The surface in question belongs to a DUF7668 domain-containing protein from Gammaproteobacteria. It runs across the face of several strands and takes in a short helical turn and neighbouring loops, including one near the N-terminus and the very end of the chain.

Target sequence: MSQNIVAVEDEHASHPIATDWRPMLAEVVERFVKGDFNLSNPVSGVLPVETDVARHNKDYVTSYGQPLASLSNEVWNSSCAQWMGTHWDIIIDLCTATDGISDLVLTGKVVNINGKAMFTVGLIYVP

Starting binder, a helical minibinder of 64 residues: QSLEELFEAFEKAFDSGDIIELRKLLALVKDDIEFLEKIHNKFKGKKSRDSKMFLKLIDAYINQ

Backbone model:
Amino acid sequence: MSQNIVAVEDEHASHPIATDWRPMLAEVVERFVKGDFNLSNPVSGVLPVETDVARHNKDYVTSYGQPLASLSNEVWNSSCAQWMGTHWDIIIDLCTATDGISDLVLTGKVVNINGKAMFTVGLIYVP
Amino acid sequence: QSLEELFEAFEKAFDSGDIIELRKLLALVKDDIEFLEKIHNKFKGKKSRDSKMFLKLIDAYINQ
């Protein structure tokens, strides 16, 4: 069990993803594991997925050739958030059934709106 | 300022996790796609928190 990580507006370095954000981010990944890259039913705190982003992510994961798996707890040790002045850029390490933690990442952005973290889904790819 | 000196500066910023310095260096070479790709390839495959963010920031300049 790790400590509670709070979001930090630090332009100088990246930080672990805030603990409070992790349930919504994990739910997004669960939807992708089930093949729902569009988030057809809304996830609380998550903005609608852009159509071209959903298509890219589906095609990229299919081409990668290994099915996505639920996030292990260990992904939070290497996943990161970087304050960019108006939002956090997010990188989440993804898991596959074959590899555990894989080379795939999910990217996106978090904006704090009226005290609530709102996540925009970005691209899945290998950096 | 030589490309070798810039490359060494990127390595130092990367090793220290200095995001502010990385962003300054990226601004200096933002139009040199070949150099940006070389830097990306140098650090590609590293899995530390800072290295992944560095690679993402470099990719933003490569892809405009």
């Amino acid at each position: 069990m790790s400590q509670n990580i709070v979001a930090v507006e630090d332009e100088h370095a990246s930080h672990p993803i805030a603990t409070d954000w992790r349930p919504m981010l994990a739910e997004v990944v669960e939807r992708f594991v089930k093949g729902d890259f569009n988030l057809s039913n809304p996830v609380s705190g998550v903005l609608p997925v852009e159509t071209d982003v959903a298509r890219h992510n589906k095609d990229y994961v299919t081409s990668y050739g290994q099915p996505l798996a639920s996030l292990s707890n260990e992904v939070w040790n290497s996943s990161c958030a970087q304050w960019m002045g108006t939002h956090w850029d997010i990188i989440i390490d993804l898991c596959t059934a074959t590899d555990g933690i894989s080379d795939l990442v999910l990217t996106g952005k978090v904006v704090n709106i009226n005290g609530k973290a709102m996540f925009t889904v970005g691209l899945i790819y290998v950096p | 300022q030589s490309l070798e000196e810039l490359f060494e500066a990127f390595e130092k910023a990367f090793d220290s996790g200095d995001i502010i310095e990385l962003r300054k260096l990226l601004a200096l070479v933002k139009d040199d796609i070949e150099f940006l790709e070389k830097i990306h390839n140098k650090f590609k495959g590293k899995k530390s928190r800072d290295s992944k963010m560095f690679l993402k920031l470099i990719d933003a300049y490569i892809n405009q």

Every structure and outcome here is a model's prediction, and no binding has been measured. Each mutant is made from, and compared with, the best design so far, called the template. The first template is the starting binder, which the model cannot place on the target with confidence. Edits always refer to the binder.

## Mutant 1

Q: Binder Arg49, in helix 4, has no reliable contacts yet. What does R49K do?

A: Predicted binding is essentially unchanged, and the template stays. Lys49 finds no lasting partner on the target. Without a settled starting pose, this swap says little about what the position needs.

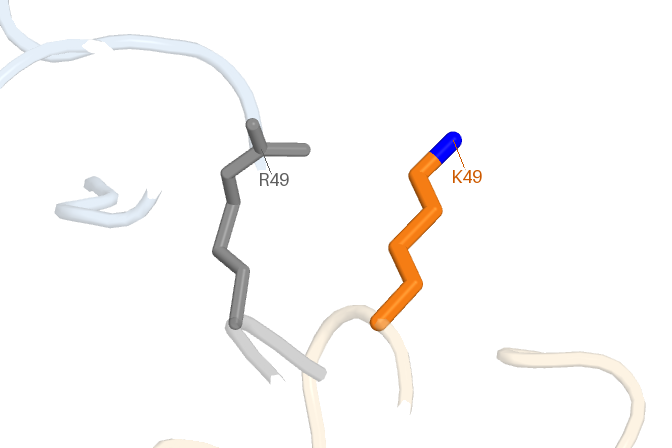
R49K, with the old binder laid onto the new pose and no target residue near enough to draw; close-ups show old side chains gray, new ones orange and target residues blue. The close-ups each come from a single predicted structure, whose polar contacts are dashed; the discussion ignores those that don't recur across predictions.

## Mutant 2

Q: Binder Ile20, in helix 2, also lacks a known partner. Does I20V matter?

A: The mutant is about as likely to bind, by the model, and is not kept. Its placement remains uncertain, so trimming one carbon seems insufficient to define an interface.

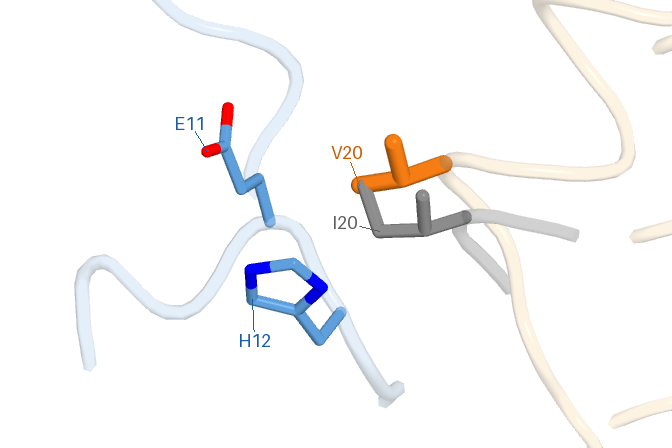
I20V beside target Glu11 and His12.

## Mutant 3

Q: What about D18E, in a loop, together with I20L, where neither old residue has an established contact?

A: This is a better predicted binder and becomes the template. Glu18 hydrogen-bonds to target His12. Leu20 rests against target Glu11 and His12, and its backbone hydrogen-bonds to that of Glu11. The pair may tether the binder to the target's N-terminal loop, though their shares cannot be separated.

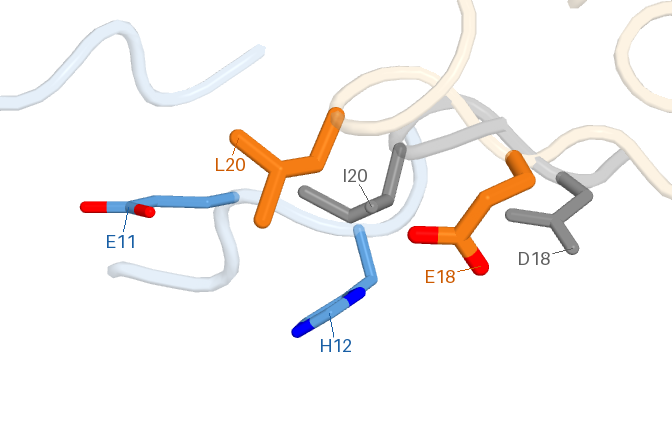
I20L and D18E with target Glu11 and His12.

## Mutant 4

Q: Binder Lys56, in helix 4, forms a salt bridge with target Asp89 and lies against Ile91 and Thr107. What follows from K56F?

A: Predicted binding is improved, and the edit is carried forward. Phe56 touches the same residues without the salt bridge, while binder Lys52 gains a hydrogen bond to the backbone of target Ser78. A broad ring probably covers this partly nonpolar strand surface better than a flexible, charged chain.

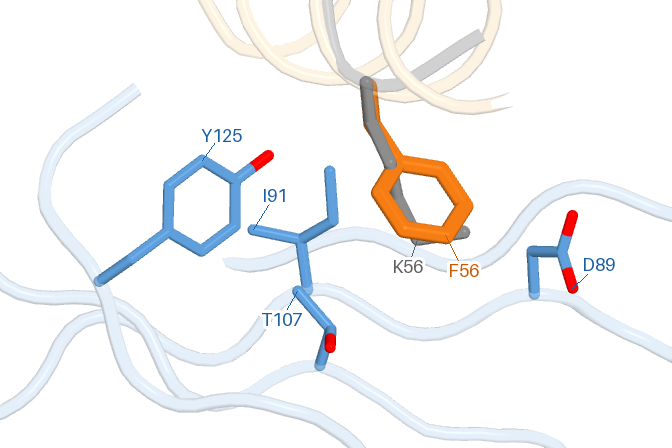
K56F among target Asp89, Ile91, Thr107 and Tyr125.

## Mutant 5

Q: Besides that bond to Ser78, binder Lys52 in helix 4 has a salt bridge with target Asp93. How does K52P fare?

A: It is predicted to bind more weakly and is dropped. Pro52 only leans on target Ile91. Binder Lys47 also loses its salt bridge with target Asp103, and Arg49 leaves target Pro16 and Cys80. Proline cannot replace lysine's polar bonds and may also distort the helix.

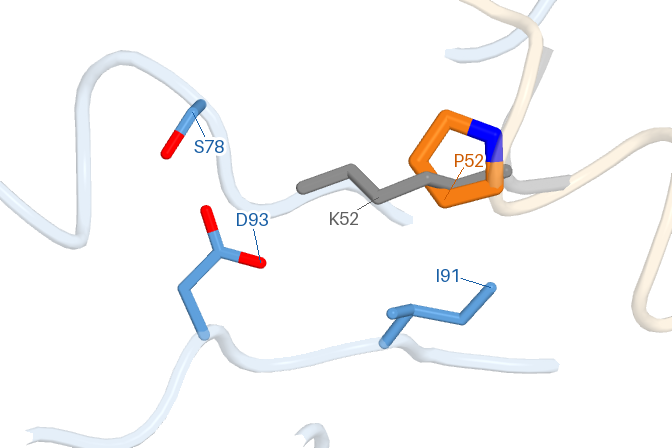
K52P near target Ser78, Ile91 and Asp93.

## Mutant 6

Q: The binder's loop residue Lys47 pairs with target Asp103, and Asp59 in helix 4 hydrogen-bonds to target Tyr125. What happens with K47R plus D59V?

A: The mutant is more likely to bind, by the model, and takes over as template. Arg47 forms a salt bridge with target Asp93, lies along Asp103, and hydrogen-bonds to the backbones of Ser102 and Asp103. Val59 just grazes Tyr125. Binder Lys52 replaces Met53 against target Cys80, and the hydrogen bonds from Glu18 and Leu20 disappear. Arginine's branched tip may suit this acidic patch, but removing Asp59's charge could also contribute.

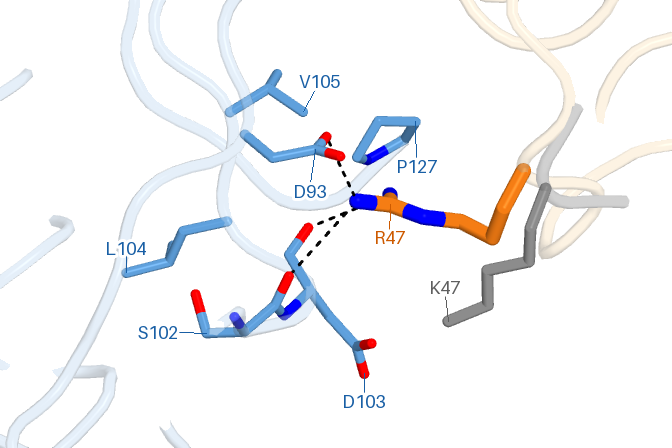
K47R with target Asp93, Ser102, Asp103 and their neighbours.

## Mutant 7

Q: Binder Arg49 now lies against target Ser14, His15, Pro16, Ser79 and Cys80, hydrogen-bonding to the backbones of Asn77 and Ser79. What does R49D do?

A: Predicted binding is greatly reduced, so the template stands. Asp49 merely brushes target Ser78, and binder Arg47 loses its salt bridge and hydrogen bonds. Aspartate is probably too short for this niche, and it cannot donate hydrogen bonds to backbone carbonyls.

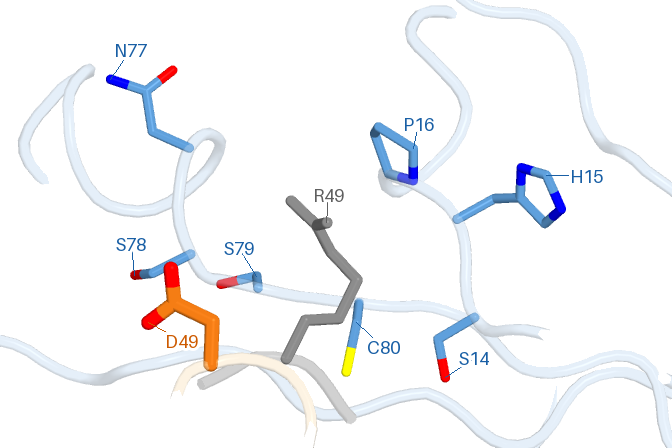
R49D beside target Ser14 to Pro16 and Asn77 to Cys80.

## Mutant 8

Q: Binder Leu20 touches target Glu11 and His12. Does L20I, a return to the starting residue, make a difference?

A: Predicted binding is about the same, and the template keeps leucine. Ile20 touches the same residues, though binder Arg47 loses its bond to target Ser102. This spot seems indifferent to where the side chain branches.

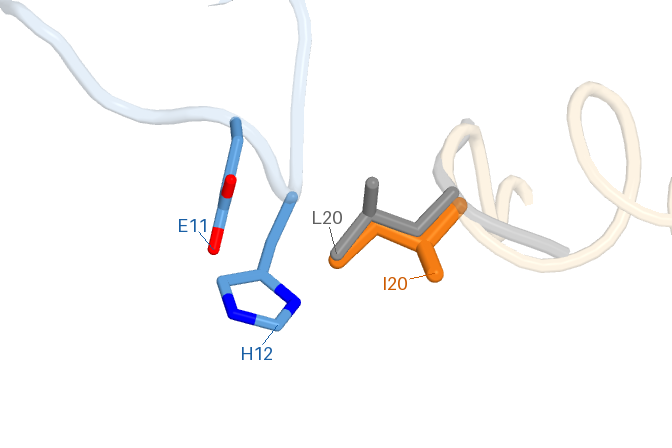
L20I against target Glu11 and His12.

## Mutant 9

Q: Binder Arg47 engages target Asp93, Ser102 and Asp103, while Leu55 in helix 4 meets target Pro127. What comes of R47Q with L55Y?

A: The result is a far poorer predicted binder and is set aside. The model can no longer dock it with confidence. Glutamine lacks the charge for the acidic patch, and tyrosine may crowd Pro127, so either edit could be responsible.

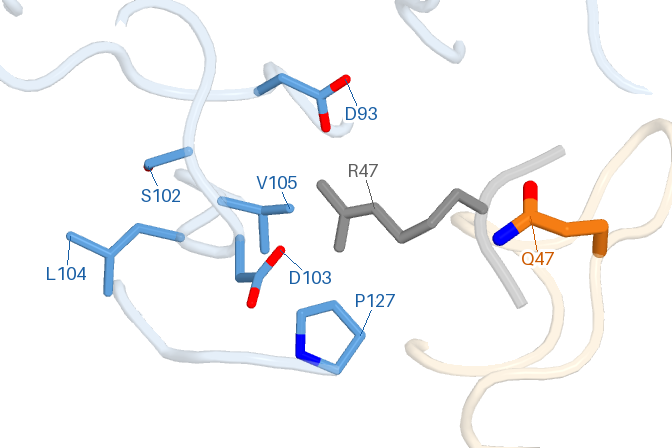
R47Q, with the mutant laid onto the earlier design's pose, near target Asp93, Ser102 and Asp103.

## Mutant 10

Q: Binder Arg47 holds that acidic patch, and Arg49 sits between target Ser14 to Pro16 and Asn77 to Cys80. What if R47N and R49Y are combined?

A: By the model, this mutant is much less likely to bind, and it is discarded. Asn47 has no stable contact. Tyr49 touches target Ser14, His15, Ser78 and Cys80 and hydrogen-bonds to the backbones of His15 and Ser79. Binder Glu18 and Leu20 regain their hydrogen bonds, but Lys52 leaves target Cys80 and Leu55 leaves Pro127. Removing both positive charges plausibly loosens this end of the interface, though neither edit is isolated.

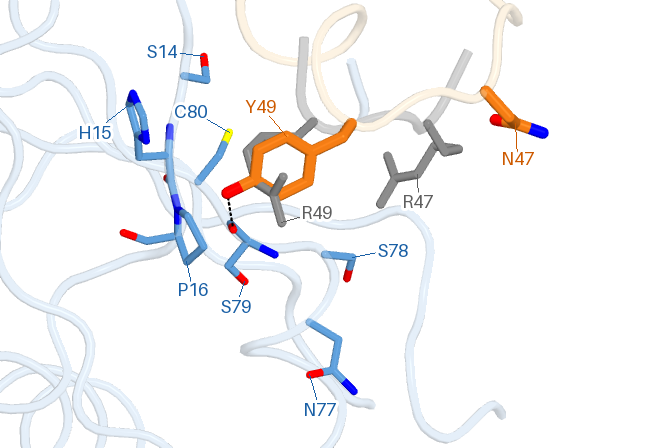
R49Y and R47N, with target Ser14 to Pro16 and Asn77 to Cys80.

## Mutant 11

Q: Binder Leu57, in helix 4, rests on target Met84. How does L57F compare?

A: It is predicted to bind more tightly and is the new template. Phe57 keeps the Met84 contact. Binder Met53 returns to target Cys80 and leaves Asp89, while Arg49 stops pressing against Ser79. Aromatic rings often sit well against methionine, which may explain the gain.

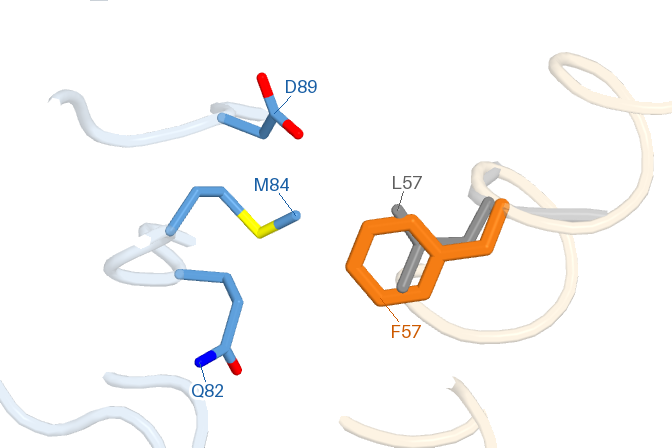
L57F near target Gln82, Met84 and Asp89.

## Mutant 12

Q: In this template, binder Arg49 touches target Ser14, His15, Pro16 and Cys80 and still bonds to the Asn77 and Ser79 backbones. What does R49D do here?

A: Predicted binding falls steeply, and the edit is rejected. Asp49 reaches only target Ser78. Binder Arg47 slips off target Asp103, and Lys52 off Cys80. New contacts from binder Met53 to target Ala81 and Phe57 to Gln82 apparently cannot offset the emptied niche.

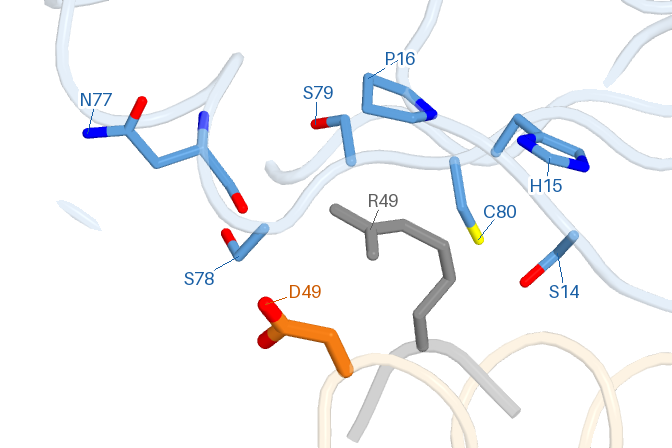
R49D with target Ser14 to Pro16 and Asn77 to Cys80.

## Mutant 13

Q: In binder helix 2, Ile19 touches target Gln82 and Arg23 lies against Met84. What is the effect of I19V with R23H?

A: The pair makes a poorer predicted binder and is not retained. Val19 touches target His12 and Gln82, but His23 hardly reaches Met84. Binder Leu20 loses target Glu11, while Phe57 gains Gln82. Shorter side chains may cover this edge less well, though the cost cannot be assigned to either.

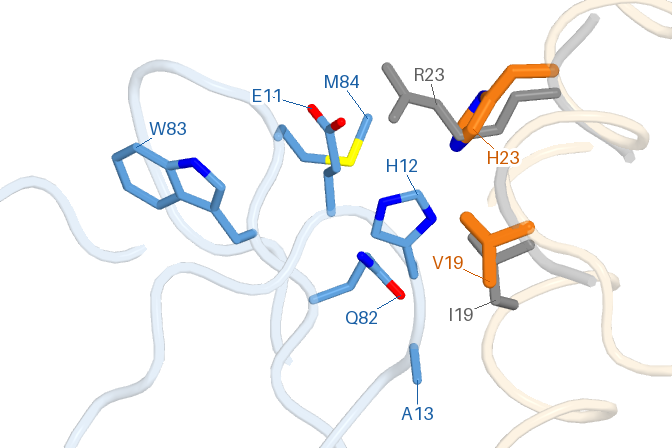
I19V and R23H near target His12, Gln82 and Met84.

## Mutant 14

Q: Binder Phe56 covers target Asp89, Ile91 and Thr107. What happens when F56K restores the starting residue?

A: The mutant is predicted to bind much more weakly, so phenylalanine stays. Lys56 touches the same residues and recovers the Asp89 salt bridge. Binder Ile19 and Asp50 gain hydrogen bonds to target His12 and Ser14, and Met53 reaches Ala81, but Lys52 loses Cys80. Extra polar bonds need not help: as in mutant 4, nonpolar coverage here seems to matter more.

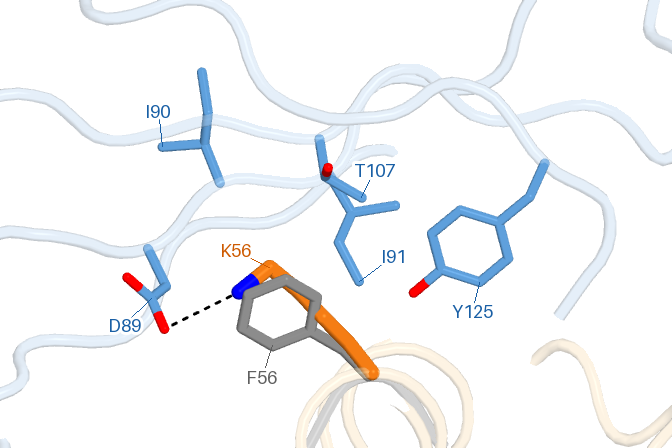
F56K among target Asp89, Ile90, Ile91, Thr107 and Tyr125.

## Mutant 15

Q: Binder Arg49 both fills its niche and bonds to the backbones of target Asn77 and Ser79. How does R49Y do alone?

A: Predicted binding is sharply reduced, and the template is unaltered. Tyr49 contacts target Ser14, His15, Pro16, Ser78 and Cys80, but the backbone hydrogen bonds are gone. Binder Lys52 loses target Cys80, while Met53 gains Ala81 and Asp89. Bulk alone appears insufficient; the site probably favors arginine's charged, hydrogen-donating tip.

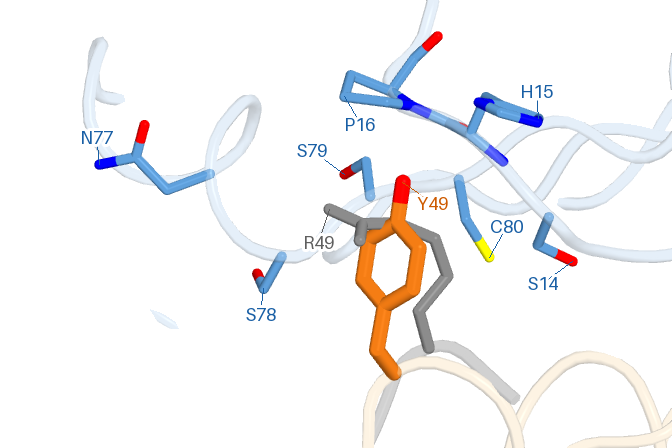
R49Y beside target Ser14 to Pro16 and Asn77 to Cys80.

## Mutant 16

Q: Neither binder Ser16, in helix 1, nor Ile62, in helix 4, has a persistent target contact. What do S16K and I62L do together?

A: They give a better predicted binder, which becomes the template. Neither new residue holds a target contact, so the contacts do not explain it. Both are good helix formers and might steady the fold.

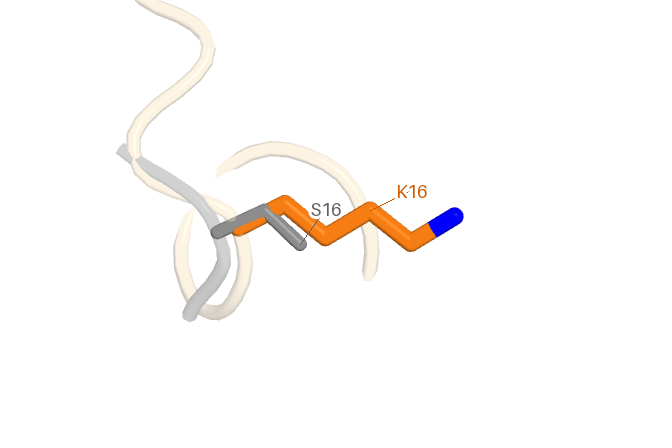
S16K, with no target residue near enough to draw.

## Mutant 17

Q: Binder Glu4, in helix 1, and Phe54, in helix 4, likewise make no consistent target contact. What about E4N with F54G?

A: This mutant is less likely to bind, by the model, and is left behind. Neither new residue engages the target. Binder Ile19 shifts onto target Ala13, now meeting His12 through a backbone hydrogen bond, and Leu20 touches His12. The cause may be internal, since both replacements favor helices less and glycine could leave a cavity.

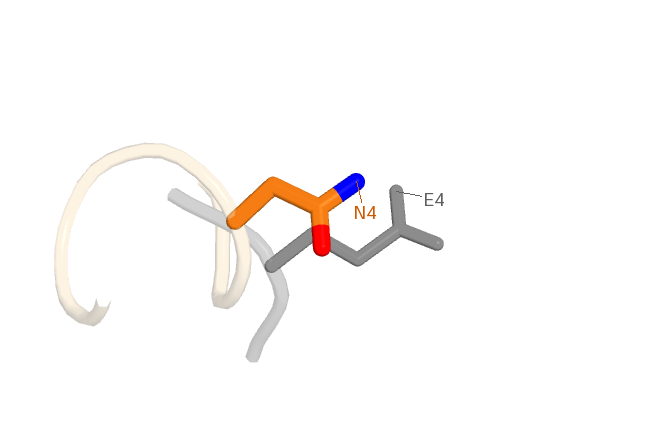
E4N, with no target residue close enough to show.

## Mutant 18

Q: Binder Ile19 now touches target His12 and Gln82, and Arg49 keeps its niche and its bonds to target Asn77 and Ser79. What follows from I19V with R49D?

A: It is a much poorer predicted binder, and the template remains. Val19 retains only Gln82, Asp49 scarcely meets target Cys80, and binder Lys52 moves from Cys80 to Ile91. R49D was very costly alone on earlier templates, so it probably accounts for much of this loss.

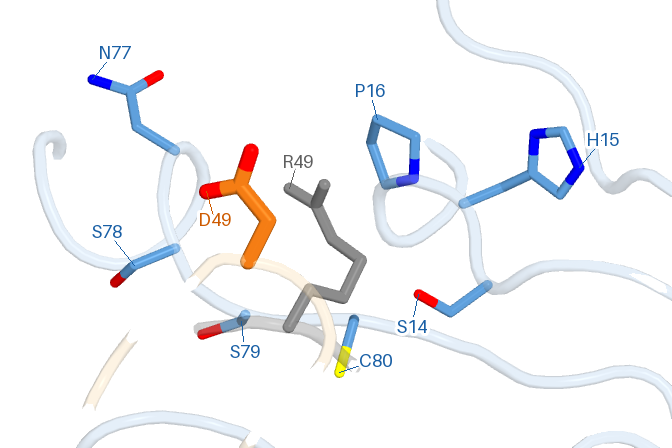
R49D near target Ser14 to Pro16 and Asn77 to Cys80.

## The resulting design

The best design is mutant 16, carrying S16K, D18E, I20L, K47R, K56F, L57F, D59V and I62L. It is a far better predicted binder than the start, with a confidently modelled interface.

Its sequence: QSLEELFEAFEKAFDKGEILELRKLLALVKDDIEFLEKIHNKFKGKRSRDSKMFLFFIVAYLNQ

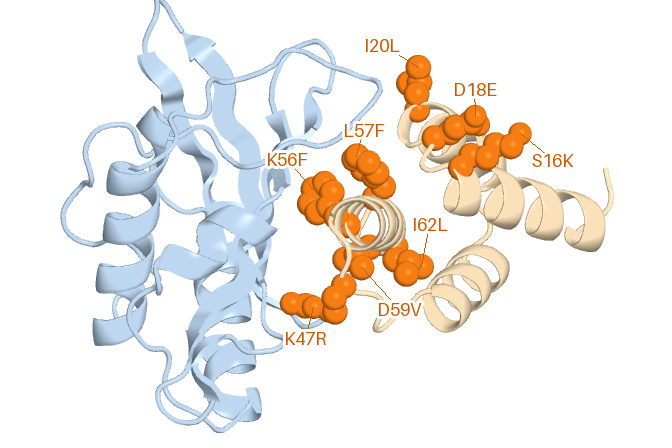
The final complex, with the target pale blue, the binder pale orange and side chains that differ from the start as orange spheres.

## What this target wants

The predictions favor an interface carried mainly by binder helix 4 and the loop before it. Binder position 49 prefers arginine, lying against target Ser14 to Pro16 and Cys80 and bonding to the Asn77 and Ser79 backbones. Binder Arg47 and Lys52 bring positive charge to target Asp93 and also reach the backbones of Asp103 and Ser78, respectively, although position 47 was never edited alone.

On the strands, the model favors phenylalanine at binder position 56, over target Ile91 and Thr107, and at 57, against Met84. Nonpolar binder residues surround them: Met53 by target Cys80, Gln82 and Ile91, Leu55 by Pro127, and Val59 by Tyr125. In binder helix 2, Ile19 and Arg23 cover target His12, Gln82 and Met84, while position 20 accepts leucine or isoleucine.

The predictions argue against aspartate or tyrosine at binder position 49, proline at 52, and lysine at 56, despite its salt bridge. With less certainty, because these edits came in pairs, they also discourage a neutral residue at 47, tyrosine at 55, shortening 19 and 23 together, and helix-weakening changes away from the interface.